The surface that the binder covers on this target, a PPC domain-containing protein from Veillonella, runs from the side of a helix across several strands to the loops at their edges. The binder is a 71-residue minibinder that lays its second and third helices against it. All structures and outcomes here come from a structural model, so they are plausible predictions that no measurement has confirmed.

Target sequence: MQYKRLSNTHIAFRLNPGEELVSSIETIARKEGVTSAMIQGLGATNDIVLETYHADEKKYYHHRLTGDFEITSITGTIDQLNDDYYAHLHITIADQEGNSHGGHLTSAVISVTAEMILTLLPEDIHRGYDKEADLNLWQLDK

Starting binder: MSRREELEAFIRRLVDELDIPKIPSKVLWRKLYWAVFEYAERKGMSAGEVQRVEQSAMYLFQEELEARRRQ

Co-folded model of the target and the binder:
């Protein structure tokens, strides 16, 4: 992987084939001391795990897809859970037949490239456990 | 042992069992995903905890792979 700090508020990074998207974002964020950011990007993957939340069951269902996919959108945030790094990532991919798939991103192995920008935010956002959702949600009153 | 230390030990053991230089990258990440999912199910975690553990496991695995490549 390679990255460049473009300014005090922007980091660009690119992943190589065989690198995993979620772990690479955390690696770069920790190396650069990023504690609050937005993420935008695109690329290509050949092995991806997506999640969809089933609120009635309070469970994520995982969907694994293999093949040649365009990553048409990576969107996410970096924030804090228990005073430590947390990222929330969603993704949309397109297959060779014109179908789109998307959801919460669990993992994606890069097939060609992934190109992303981190936009650093001036304050940290903190998450806390929400019992009704059974998820760690933003607590914006803190 | 803390939850983080337990996860680190689990990841290190998993990496020890793999023949990393001979396994394609997609196969490595697939094996990690299944092992972490099973680990989280065994611990009876909430949905938020599962996501946190999965994300942490991805990072810890990457760090362990990088450490072994430098050796």
């Amino acid at each position: 992987m390679q990255y460049k700090r473009l300014s005090n508020t922007h980091i660009a990074f690119r992943l190589n084939p065989g690198e995993e998207l979620v772990s690479s974002i955390e690696t770069i964020a920790r190396k650069e001391g990023v504690t609050s950011a937005m993420i935008q990007g695109l690329g290509a993957t050949n092995d991806i795990v997506l999640e969809t939340y089933h609120a009635d069951e309070k469970k994520y269902y995982h969907h694994r897809l293999t093949g040649d996919f365009e990553i048409t959108s990576i969107t996410g945030t970096i924030d804090q859970l228990n005073d430590d790094y947390y990222a929330h990532l969603h993704i949309t991919i397109a297959d060779q037949e014109g179908n789109s798939h998307g959801g919460h991103l669990t993992s994606a192995v890069i097939s060609v490239t992934a190109e992303m920008i981190l936009t650093l935010l001036p304050e940290d956002i903190h998450r806390g456990y929400d019992k009704e959702a059974d998820l760690n949600l933003w607590q914006l009153d803190k | 042992m803390s939850r983080r230390e337990e996860l680190e030990a689990f990841i290190r053991r998993l990496v020890d069992e793999l023949d990393i230089p001979k396994i394609p990258s997609k196969v490595l990440w697939r094996k990690l995903y299944w092992a972490v999912f099973e680990y989280a199910e065994r611990k009876g975690m909430s949905a938020g905890e599962v996501q946190r553990v999965e994300q942490s496991a991805m990072y810890l695995f990457q760090e362990e792979l990088e450490a072994r490549r430098r050796q």

Each trial mutates the best binder so far, called the parent, and is compared with it.

Trial 1, Q55S/Y59I, is expected to give a much weaker binder. In the parent's third helix, Q55 hydrogen-bonds to the backbone of target A87, and Y59 lies against E26, T27 and R30 on the target's helix. The shorter replacements may not reach these partners, but the variant cannot be placed reliably.

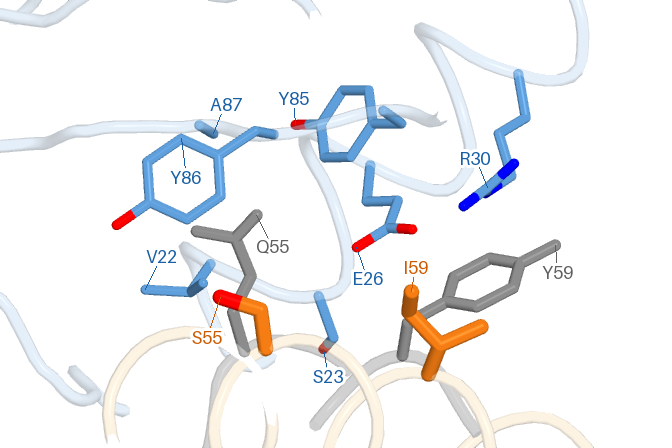
Q55S/Y59I near target E26, R30 and A87, with old side chains in gray, new ones in orange and target residues in blue. Dashes in these pictures mark polar contacts in a single prediction; the description keeps to bonds found in a majority of the models.

In trial 2, W29R/Y59R is expected to hurt badly. Binder W29, in the second helix, rests on target E20 and V109. Both it and binder Y59 trade a flat ring for a flexible, charged chain, and no convincing complex emerges. Either change could be responsible.

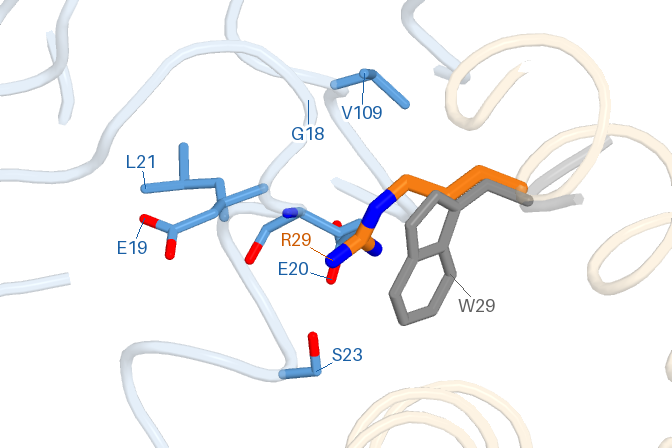
W29R, overlaid on the parent's pose, near target E20 and V109.

Trial 3 introduces S46N/Q62K, which is expected to help. In the binder loop before the third helix, S46 only grazes target Y129 and D134, whereas asparagine settles against D134. At binder position 62, lysine keeps glutamine's contact with target S23, adds S24 and hydrogen-bonds to T27. Extra reach may matter at either site, and both mutations are carried forward.

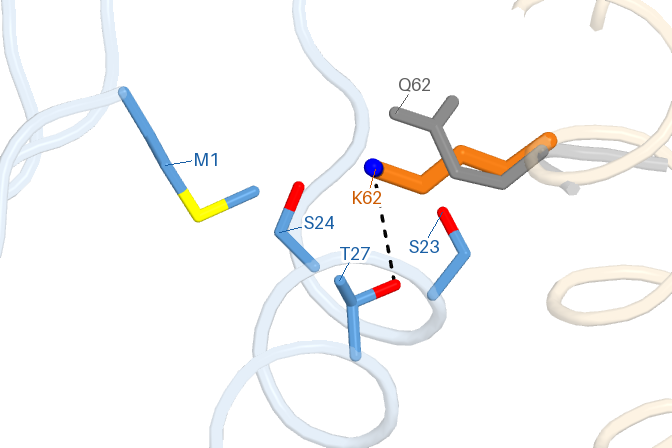
Q62K beside target S23, S24 and T27.

With Y59R/K62S, trial 4 is expected to produce a far weaker binder. The parent's Y59 and K62 both lean on the target's helix. Removing the ring and shortening its neighbor probably undermines that patch, though the variant's placement is uncertain.

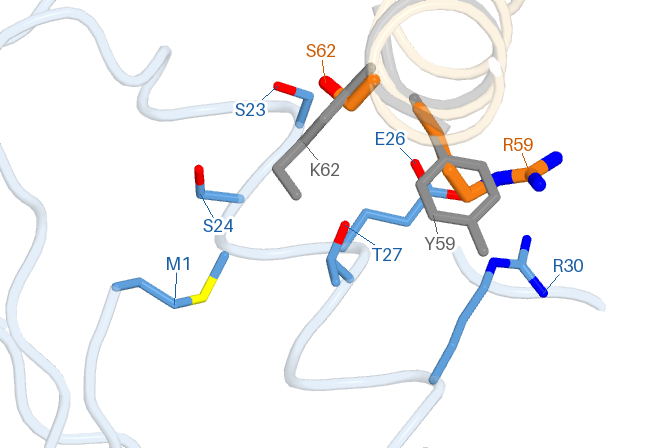
Y59R/K62S, overlaid on the parent's pose, near target S23, T27 and R30.

Trial 5, R30Q/Y59L, is expected to hurt greatly. Binder R30 sits near the similarly positive target R64, and glutamine replaces that pairing with a hydrogen bond, which looks favorable. Binder L59, however, touches only target E26, giving up T27 and R30. This lost coverage is the likelier cause, although the mutations are not tested separately.

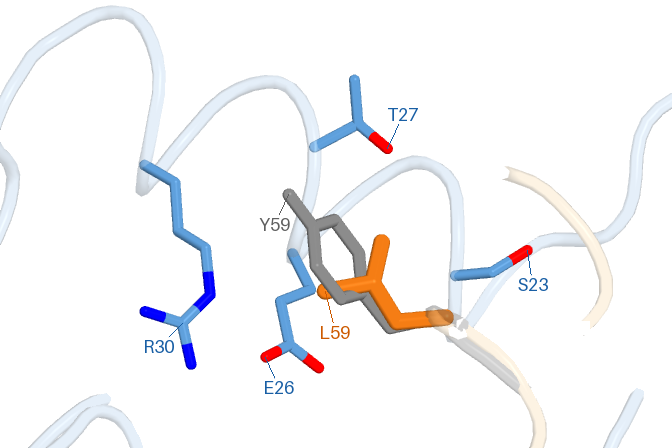
Y59L beside target E26, T27 and R30.

In trial 6, K26R/Y33N is expected to make a stronger binder. Both sites are in the second helix. Binder R26 retains lysine's contacts with target D47 and V109 and also reaches target N46. Binder N33 exchanges tyrosine's packing against target V49, H62 and T106 for a hydrogen bond to S107. Their separate contributions are unknown, and both join the parent.

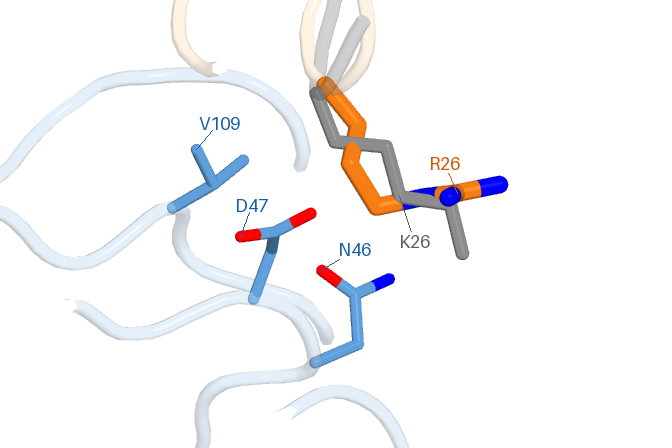
K26R beside target N46, D47 and V109.

Trial 7 combines W29Y/K62L, and a much weaker binder is expected. Tyrosine offers target E20 and V109 a smaller ring than tryptophan does, while leucine brings a nonpolar group to the polar target S23 and S24. Without a trustworthy pose, both explanations remain tentative.

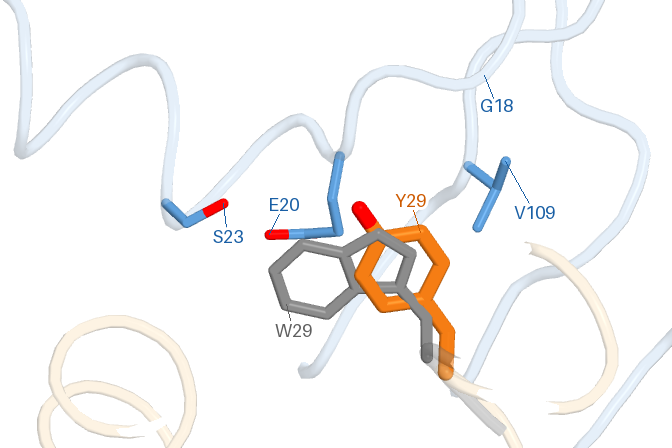
W29Y near target G18, E20 and V109.

A47V/Y59R, in trial 8, is expected to hurt severely. Binder A47 begins the third helix, tucked against target Y53, Y60 and D134, where a branched valine might crowd. The model cannot settle on a complex, and losing the ring of binder Y59 might alone account for that.

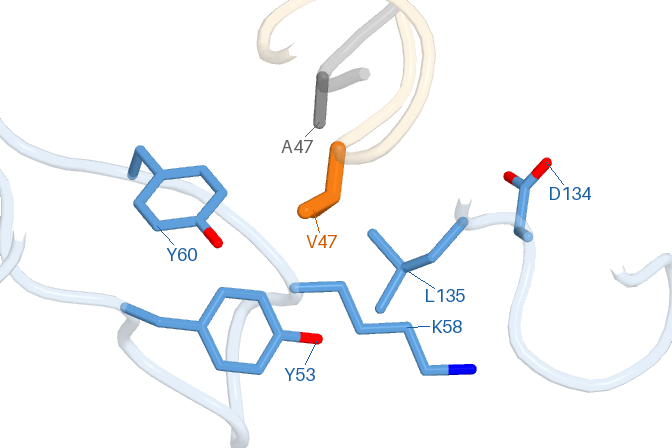
A47V among target Y53, Y60 and D134.

Trial 9's variant, Y59Q/K62L, is expected to be a far weaker binder. Glutamine cannot spread over target E26, T27 and R30 as a ring does, and leucine has no polar tip for the nearby target serines. The new contacts are too uncertain to interpret.

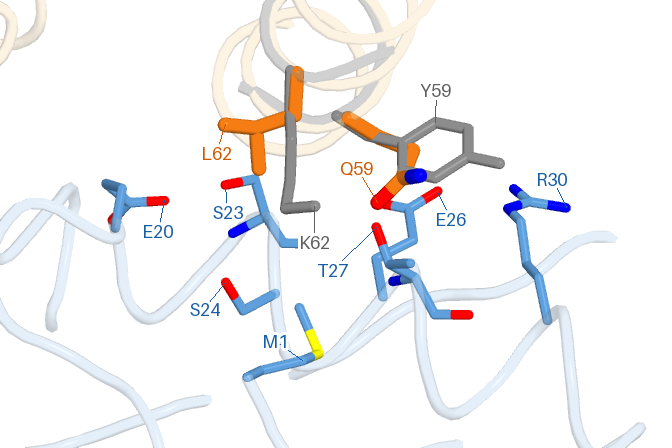
Y59Q/K62L, overlaid on the parent's pose, near target S23, S24, E26 and R30.

In trial 10, E54V is expected to make little difference. Binder E54, in the third helix, hydrogen-bonds to target H62 and touches T106, but lies near the negative target E51. Valine removes both the bond and the repulsion and only brushes T106, so gain and loss may cancel. The parent keeps glutamate.

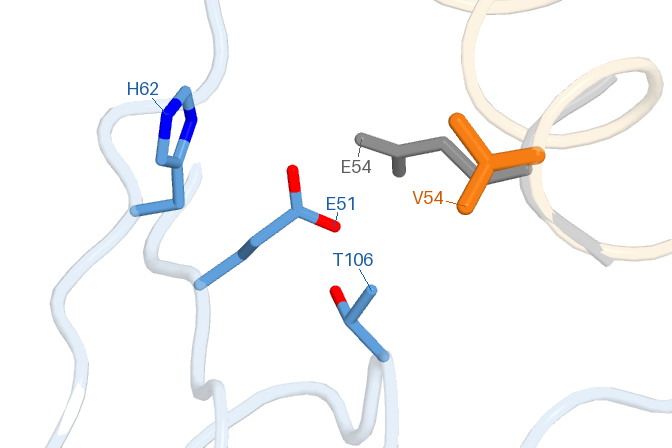
E54V near target E51, H62 and T106.

Trial 11, N33H, is expected to hurt. Histidine packs against and hydrogen-bonds to target H62, but gives up asparagine's bond to target S107. This suggests that a small side chain directed at S107 suits the site better than a ring against H62.

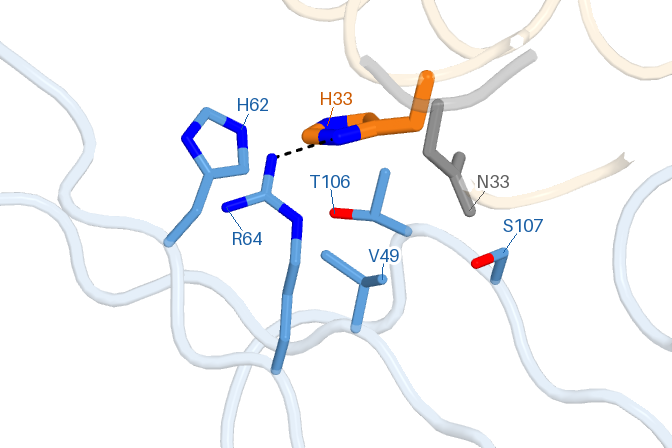
N33H near target H62, T106 and S107.

With K62E, trial 12 is expected to yield a much weaker binder. Glutamate still touches target S23 but loses S24, and elsewhere binder Q51 changes hydrogen-bond partners. Target E20 and E26 lie in the region around S23, so repulsion of the new negative charge is a reasonable explanation.

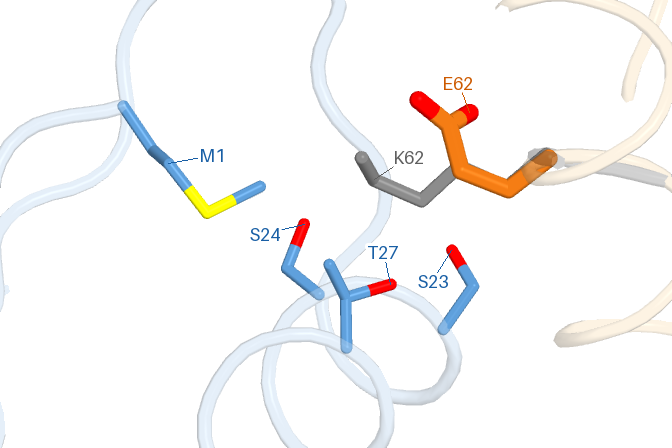
K62E beside target S23, S24 and T27.

Trial 13 restores two starting residues through N33Y/N46S and is expected to hurt. Tyrosine regains target V49, H62 and T106 at the cost of the S107 bond, while serine retreats to a glancing contact with target D134. The result supports the asparagines as a pair without separating their effects.

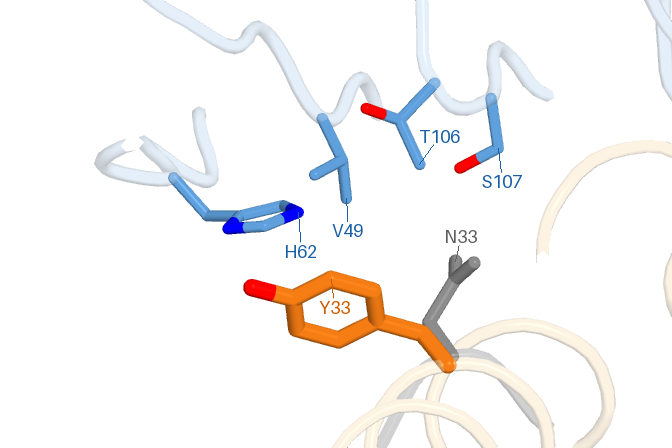
N33Y near target V49, H62, T106 and S107.

In trial 14, Y59S is expected to leave a far weaker binder. Serine is probably too short to cover target E26, T27 and R30, and no dependable pose is found. Because this mutation comes alone, it shows that replacing binder Y59 can be enough for a large predicted loss.

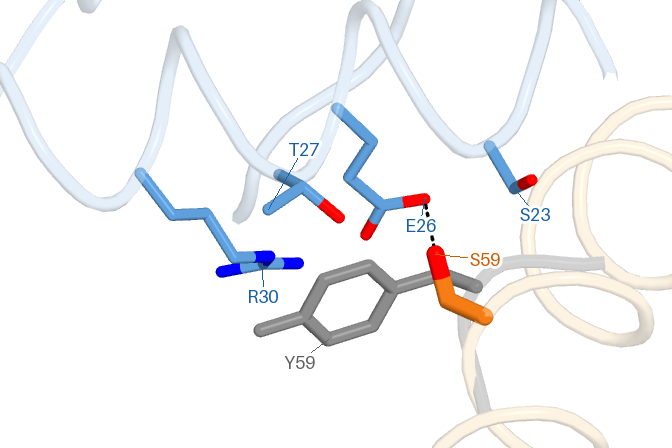
Y59S beside target E26, T27 and R30.

Trial 15, A47N, is expected to help. Asparagine preserves alanine's backbone hydrogen bond to target D134 and its packing against Y60, and adds side-chain bonds to D134 and the backbone of target K58. These apparently outweigh the lost contact with target Y53 and binder Q51's lost bond to target H104. The mutation is kept.

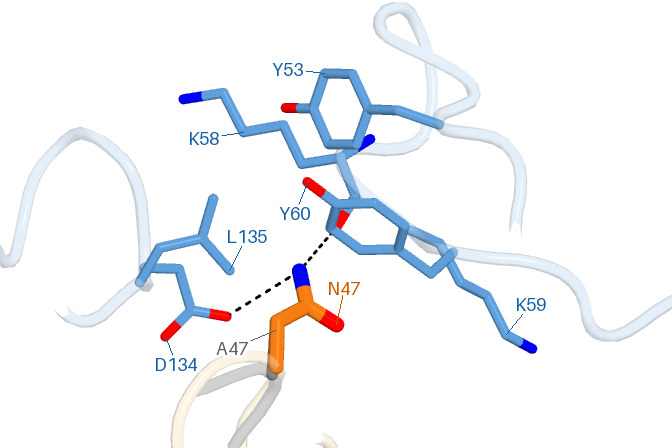
A47N among target K58, Y60 and D134.

S25L/G48K, in trial 16, is expected to hurt sharply. Binder S25, early in the second helix, hydrogen-bonds to the backbone of target G18, while the backbone of binder G48 bonds to target D134 and N136. Leucine lacks a hydroxyl, and lysine may block the close approach that glycine allows. The variant has no reliable placement to distinguish these possibilities.

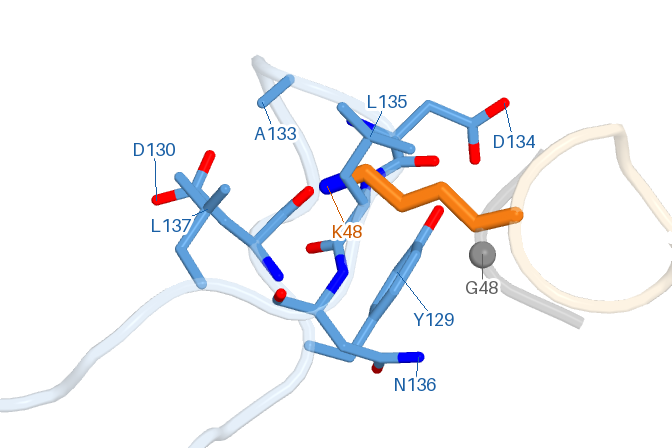
G48K, overlaid on the parent's pose, near target D134, L135 and N136.

Trial 17 makes R52K/M58A, and a stronger binder is expected. In the third helix, lysine keeps arginine's contacts with target L81, Y86 and the Y85 backbone but loses the salt bridge to D84. Alanine gives up most of methionine's packing against target E20 and S107. The contacts do not explain the gain, but both mutations enter the parent.

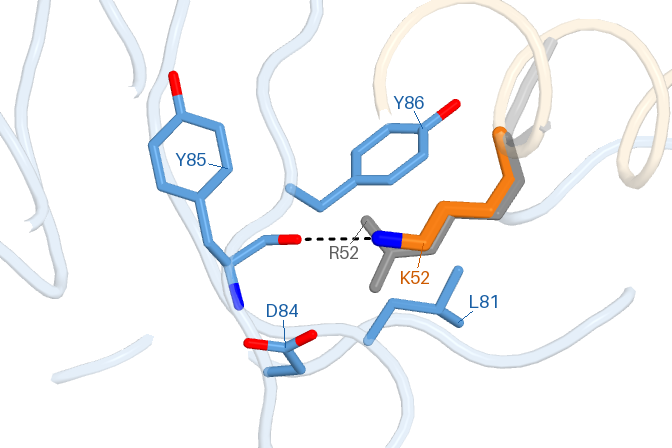
R52K near target L81, D84, Y85 and Y86.

In trial 18, K22S/S25N is expected to leave binding about the same. Binder position 22 lies in a loop and makes no lasting target contact with either side chain. Binder N25 bonds to the backbone of target G18 as serine does, apparently filling the same role. The parent is unchanged.

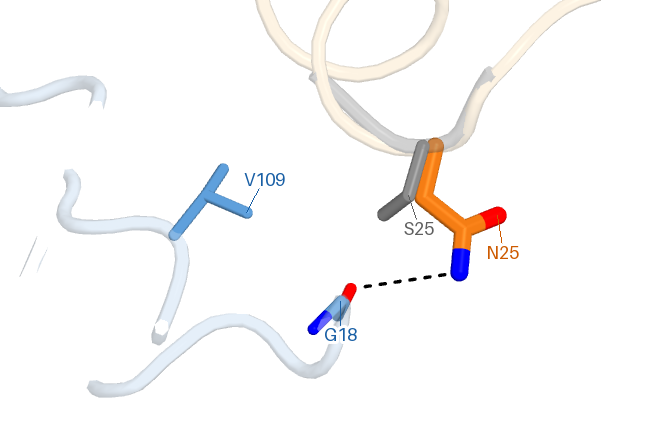
S25N near target G18 and V109.

Trial 19, S25N/F37M, is expected neither to help nor to hurt. Asparagine again preserves the bond to target G18. In the second helix, methionine keeps phenylalanine's contact with target H62 but not T106, so a flexible nonpolar chain may suffice there. Neither mutation is adopted.

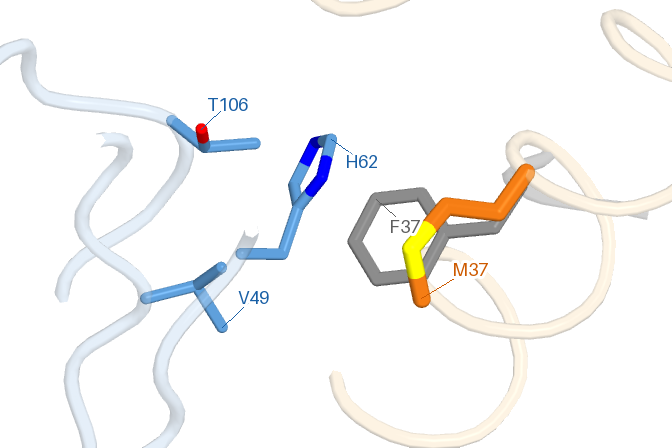
F37M near target V49, H62 and T106.

The best design is the one from trial 17. It carries K26R/Y33N/S46N/A47N/R52K/M58A/Q62K, has a confidently modelled interface, and is expected to be a much stronger binder than the starting design.

Final binder: MSRREELEAFIRRLVDELDIPKIPSRVLWRKLNWAVFEYAERKGMNNGEVQKVEQSAAYLFKEELEARRRQ

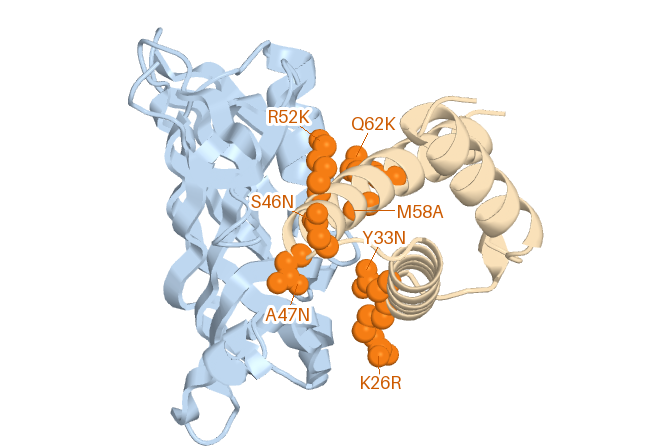
The whole final complex, with the target in pale blue, the binder in pale orange and side chains that differ from the start as orange spheres.

For this target, the predictions most consistently favor tyrosine at binder position 59, spread across target E26, T27 and R30. Every variant lacking it is expected to bind far more weakly, although no other aromatic residue is tried there. Next to it, they favor lysine at binder position 62 and strongly disfavor glutamate.

Elsewhere, they favor compact hydrogen-bonding side chains: asparagine at binder position 47, for target K58 and D134, and at binder position 33, for target S107, where variants with rings fare worse. Binder W29, Q55 and G48 seem worth preserving for broad packing, a bond to the target backbone and close approach, respectively, but that evidence comes from paired mutations, as does the support for binder R26, N46, K52 and A58. Binder positions 25, 37 and 54 appear more forgiving, accepting asparagine, methionine and valine, respectively, with little predicted change.